# Reshaping a minibinder against a bacterial ferredoxin

The target was a bacterial ferredoxin, or possibly one domain of it. Its binding site was a mostly helical surface with nonpolar side chains interspersed among charged ones.

Target sequence: MANAEVMRGDDAIRECIDHCMACHRVCLETLADCLEWGGRPAEPGHLRLLMDCADICDTSARFMLRGSDLHSRTCFACAEVCAACATACEETGGEGPMKACADACRRCEESCRGMSGGVMPQPLNPEAAQRFADLPA

Starting 70-residue minibinder: SEEEEKKEIEEILKEIEEKTGDKKFAKLLEKAANKFKDPKIGLKFVKFAKKHGGSKNPALEEIIRLILAM

Predicted starting complex, target first:
Amino acid sequence: MANAEVMRGDDAIRECIDHCMACHRVCLETLADCLEWGGRPAEPGHLRLLMDCADICDTSARFMLRGSDLHSRTCFACAEVCAACATACEETGGEGPMKACADACRRCEESCRGMSGGVMPQPLNPEAAQRFADLPA
Amino acid sequence: SEEEEKKEIEEILKEIEEKTGDKKFAKLLEKAANKFKDPKIGLKFVKFAKKHGGSKNPALEEIIRLILAM
């Protein structure tokens, strides 16, 4: 009862990590299925989105696991890529695996938007921005 | 098993090289297949490549380029 009324930030981050890790796995599995099926599912544009989604989900999960100050920025990108991937899976159509991929991407999109604030990330705090300014070109 | 899948990948790549006469293309497919950490996915890729022909298929060439960028 009490746990249902309060969601802590740690729980939200944990849930987002879990969604990203699952989406990473499902995108790679779906890539393999698309290669097996051939045809429209295996068109380069669709495969590109699956690869992009798998990559950004893995990166976002790793940033969150390490407590990176910049994870909100990777989560923003992850949400955008997951949205595009989900749309592509829905438009490619099919049942079972393709729908499962779209659903995993939509769950990950929603979680990542929560971690990113839903729109363009806020400007870096002064300390983080200074660290970027100090990096070599 | 992963060992069996890796062996099957090698066999398919040899078949592709023999059929096309294109050793450079077979090497490119091998590099792409090795980008996948899970050899099950690499195996499905080389089967896809075998089904869709040699180095003159533009869609296959684009897919290879995408995989190599992983």

All structures and binding outcomes here were estimated by computation, and none was measured. Each candidate carried substitutions in the binder and was compared with the parent sequence, the best design up to that point.

## Helix 3 and the target's leucines

The first candidate combined I41→V and F45→V. Binder I41 had packed against target L28 and A32, while F45 had grazed target L35. Predicted binding weakened relative to the parent sequence. V41 kept A32 but lost L28, and V45 still only brushed L35. Shorter side chains probably filled this nonpolar surface less well.

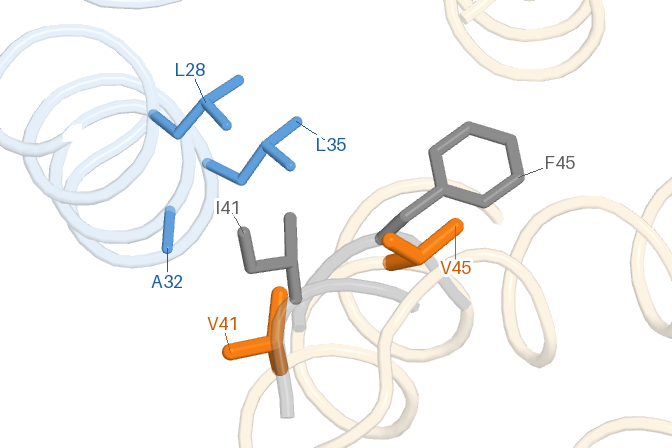
I41→V and F45→V beside target L28, A32 and L35, with old side chains gray, new ones orange and target residues blue. Each close-up shows one of several predicted models, with close polar atoms joined by dashes; the discussion ignores those that don't recur across predictions.

F48→Y added a hydroxyl to a ring that had rested on target L35 and A42. Against the parent sequence, the candidate's predicted binding was judged better, and it was carried forward. Y48 packed on L35 but no longer on A42, so the contacts did not explain the gain.

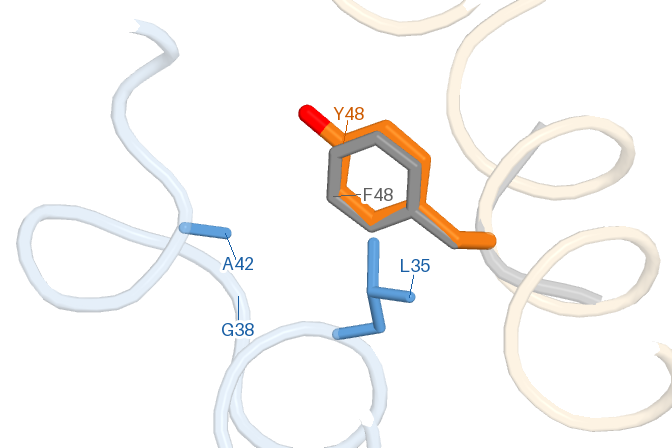
F48→Y with target L35, G38 and A42.

## Helices 3 and 4, from target A32 to M51

A59→V and L68→F both lay in helix 4, where A59 had touched target P44 and L68 had made no steady target contact. Once they were introduced, the design became a far weaker binder in the prediction. V59 still met P44 and F68 remained out of contact, leaving no clear cause.

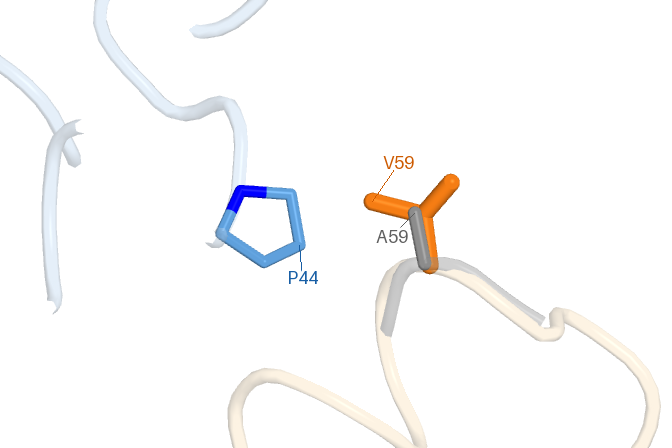
A59→V near target P44, with the old binder laid onto the new pose.

K35→M was paired with K44→E. Binder K35 had no stable partner on the target, whereas K44 had packed on target A32 and E36 and formed a salt bridge with the latter. Computed binding weakened sharply, and no reliable bound arrangement emerged. Placing a negative charge beside E36 was a plausible cause, though it was not tested alone.

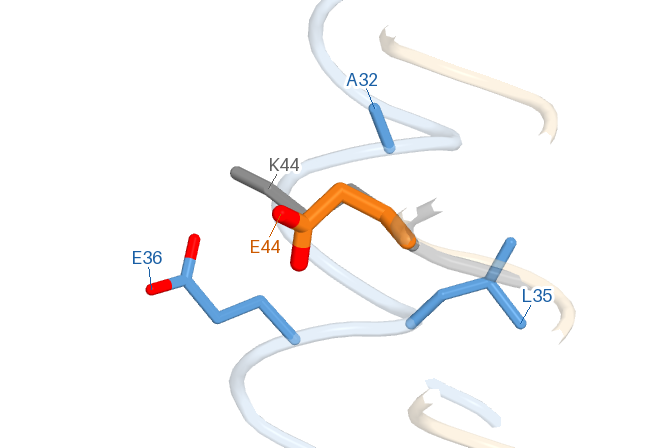
K44→E near target A32, L35 and E36, with the variant laid onto the earlier design's pose.

Next came L66→M and I67→A. Binder L66 had packed against target P44, R48 and M51, and I67 against M51. This candidate's predicted binding was judged far better, making it the parent sequence. M66 kept the leucine's partners, while A67 only skimmed M51. Elsewhere, binder F36 reached target M51, and binder I41 traded target A32 for L31. A flexible methionine beside a smaller neighbor may have let the binder settle differently, but neither substitution could be credited alone.

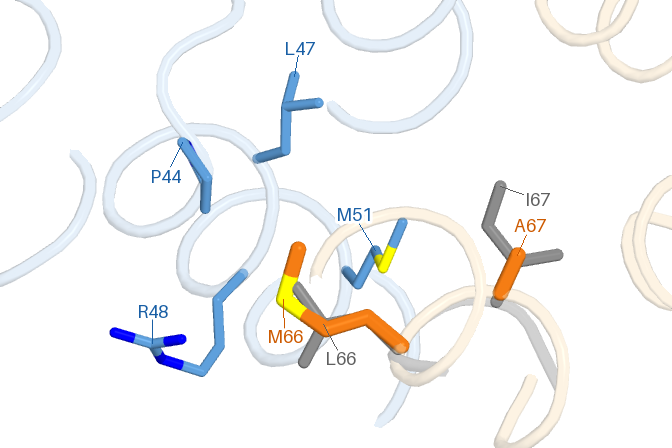
L66→M and I67→A with target P44, L47, R48 and M51.

K44→R and M66→F replaced the lysine bridging to target E36 and the methionine lying across target P44, R48 and M51. With both in place, the design was expected to bind far more weakly, and its placement became uncertain. Arginine preserved the charge but changed the shape, and a rigid ring may have fitted poorly at 66. Either could have been responsible.

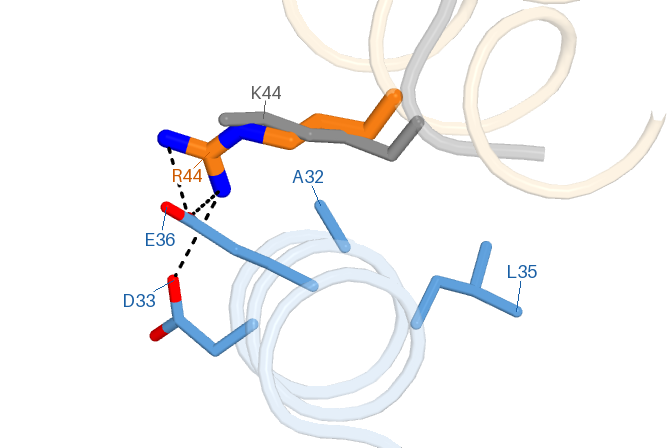
K44→R with target A32, D33, L35 and E36.

F45→I and A67→D altered two light contacts, with target L35 and M51 respectively. Modelled binding fell far below that of the parent sequence, with no dependable pose. Aspartate beside a nonpolar methionine may have been costly, and both new residues are less suited to helices than those they replaced.

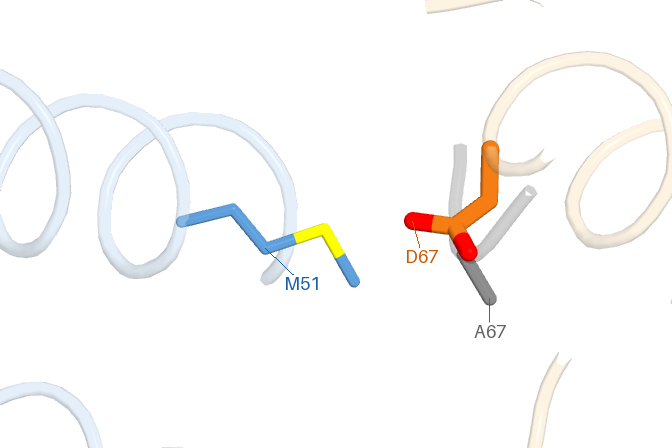
A67→D near target M51, with the variant laid onto the earlier design's pose.

F45→L was combined with H52→N. Binder F45 had only brushed target L35, and H52 had no lasting target contact. Predicted binding was judged better, and this candidate became the parent sequence. L45 now packed on L35, N52 remained out of contact, and binder F36 lost target M51. Closer leucine-to-leucine packing was a plausible reason, although a contribution from N52 could not be excluded.

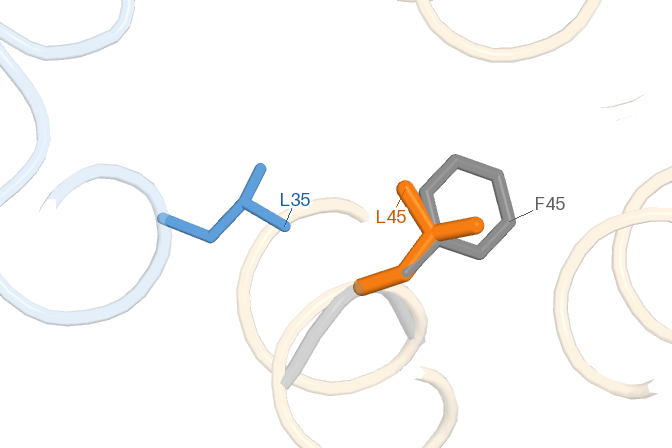
F45→L beside target L35.

E62→Y replaced a glutamate that had packed on target P44 and formed a salt bridge with target R48. Once it was introduced, the design became a much weaker predicted binder that could not be docked with confidence. Tyrosine is bulkier and uncharged, so losing the pairing with R48 probably mattered.

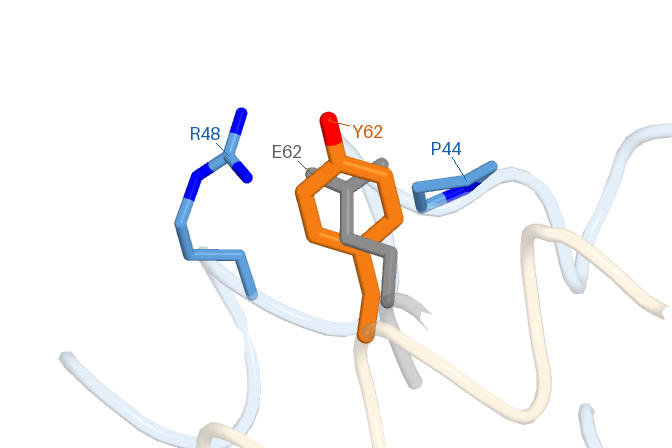
E62→Y with target P44 and R48.

I41→F and M70→R changed residues that had rested on target L28 and M51 respectively. Expected binding weakened greatly, and the model offered no trustworthy complex. The ring may have crowded the target's leucines, or arginine may have been too polar for M51.

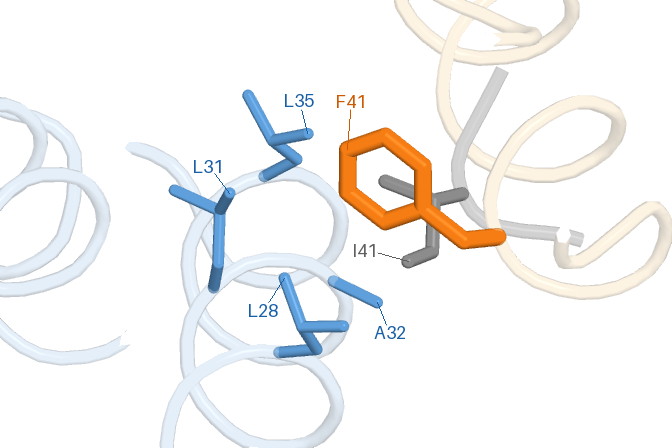
I41→F with target L28, L31, A32 and L35.

## The edge at target P44 and the distant helix 1

A59→V was then tried alone, again replacing the alanine against target P44. Its computed binding was judged far worse than that of the parent sequence, and the pose was unresolved. Here valine alone was enough to cause the loss. It branches close to the backbone, which may have strained the helix or crowded the proline.

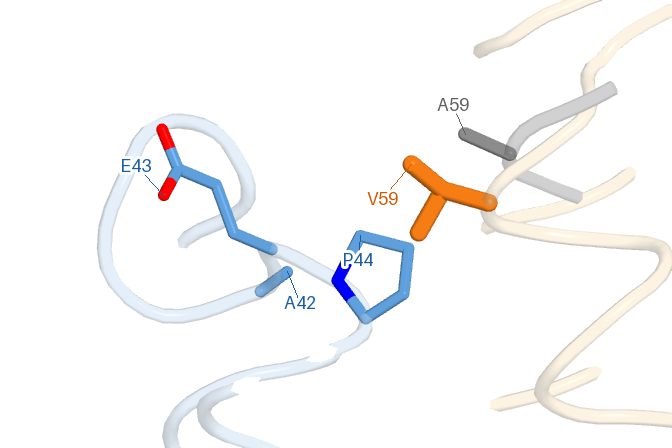
A59→V near target A42, E43 and P44, with the variant laid onto the earlier design's pose.

E5→A and T20→S changed helix 1 residues that had no steady contact with the target. With them, the design was predicted to bind neither appreciably tighter nor weaker, and the parent sequence was retained. Both new residues also stayed off the interface, which probably explained the similar result.

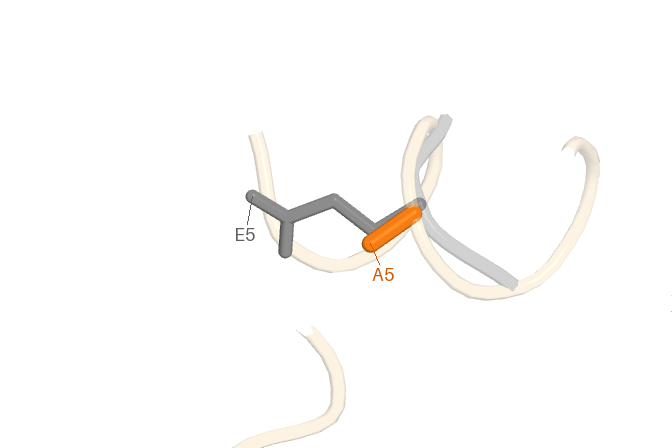
E5→A, with no target residue close enough to be drawn.

## Side chains facing target L35, P44, R48 and M51

Y48→R and E62→R replaced the binder's tyrosine, by then packed on both target L35 and A42, and its glutamate paired with target R48. Predicted binding dropped steeply, leaving no credible pose. The candidate gave up aromatic packing and turned a complementary charge into a like one, either of which could have hurt.

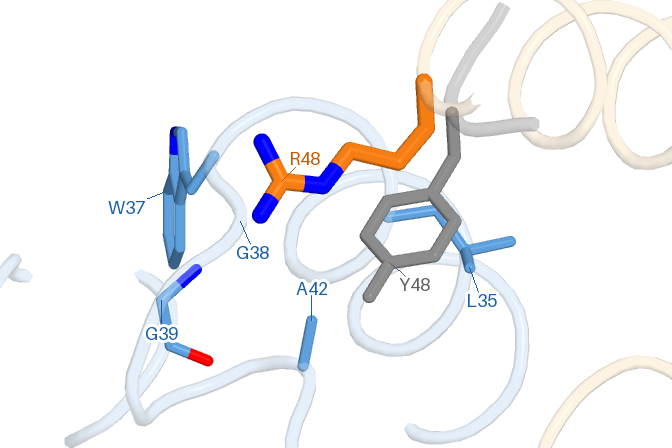
Y48→R with target L35, W37, G38, G39 and A42.

A67→E changed only the alanine that skimmed target M51. Modelled binding was judged far worse, and no convincing complex formed. Glutamate suits helices well, so the likelier problem was a negative charge beside M51, consistent with the earlier aspartate candidate.

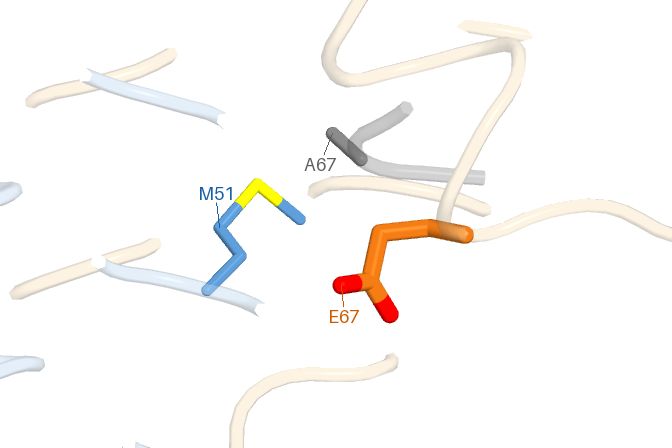
A67→E beside target M51.

L45→A and M70→I replaced residues packed against target L35 and M51 respectively. Once both were introduced, the design became a far weaker binder by prediction, with an ill-defined position on the target. Alanine may have left a gap at L35, and isoleucine may have lacked methionine's reach, but their effects were not separated.

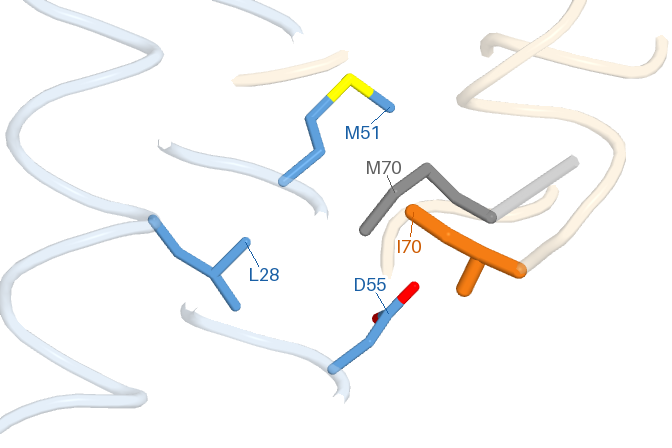
M70→I with target L28, M51 and D55.

A59→E placed a charged side chain where alanine had met target P44. Predicted binding was essentially unchanged, and the parent sequence stayed. E59 still packed on P44. Because glutamate is larger than valine, this suggested that branching near the backbone, more than size, had been valine's problem.

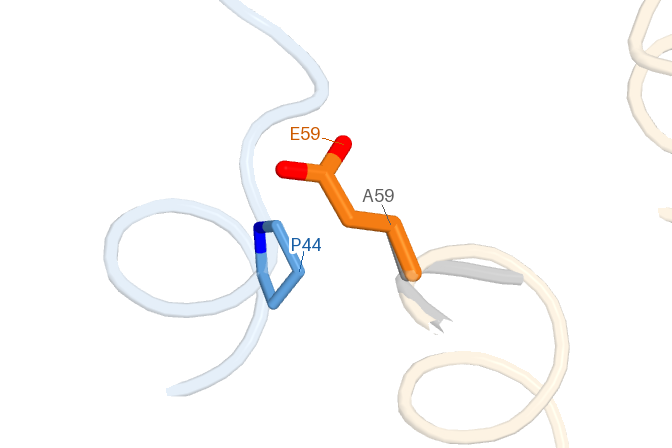
A59→E beside target P44.

Y48→F and E62→A removed the hydroxyl from the ring on target L35 and A42, and trimmed the glutamate touching target P44 and R48. The candidate's expected binding was judged far worse, with no secure pose. The result agreed with the earlier preference for tyrosine at binder position 48 and with the other losses that accompanied replacing E62.

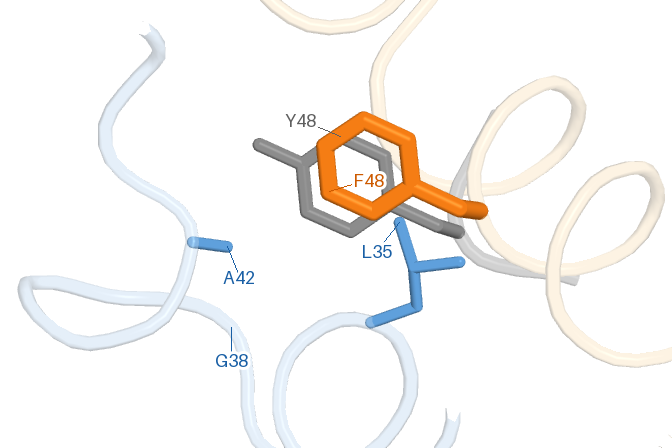
Y48→F with target L35, G38 and A42.

## The whole interface

The best design carried F45→L, F48→Y, H52→N, L66→M and I67→A. It had a confidently modelled interface and was predicted to bind far better than the starting design.

Final sequence: SEEEEKKEIEEILKEIEEKTGDKKFAKLLEKAANKFKDPKIGLKLVKYAKKNGGSKNPALEEIIRMALAM

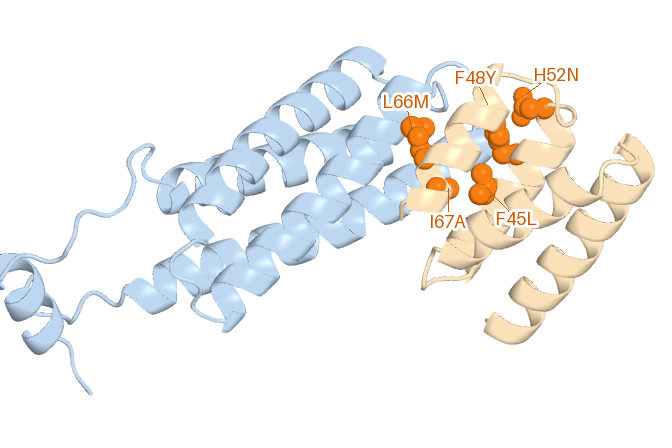
The final complex, with the target pale blue, the binder pale orange and side chains that differ from the start as orange spheres.

The predictions favored nonpolar packing from two binder helices, supported by salt bridges. On helix 3, that meant I41 against target L28, and L45 and Y48 against target L35, with the tyrosine also reaching target A42. On helix 4, I63 met target P44 and L47, while flexible M66 spanned target P44, R48 and M51 beside a small A67. In the loops, binder F36 covered target L31 and binder M70 covered target M51.

The favored charges were binder K44 opposite target E36 and binder E62 opposite target R48. Every candidate that replaced either fared far worse in the predictions, although only E62 was changed alone. Binder K37 remained near the like-charged target R62 and was never varied.

The clearest things the predictions disfavored in the binder were valine at 59, an acidic residue at 67 and loss of the glutamate at 62. Evidence against shrinking L45 or replacing I41, M66 or M70 was less direct, because those substitutions came in pairs.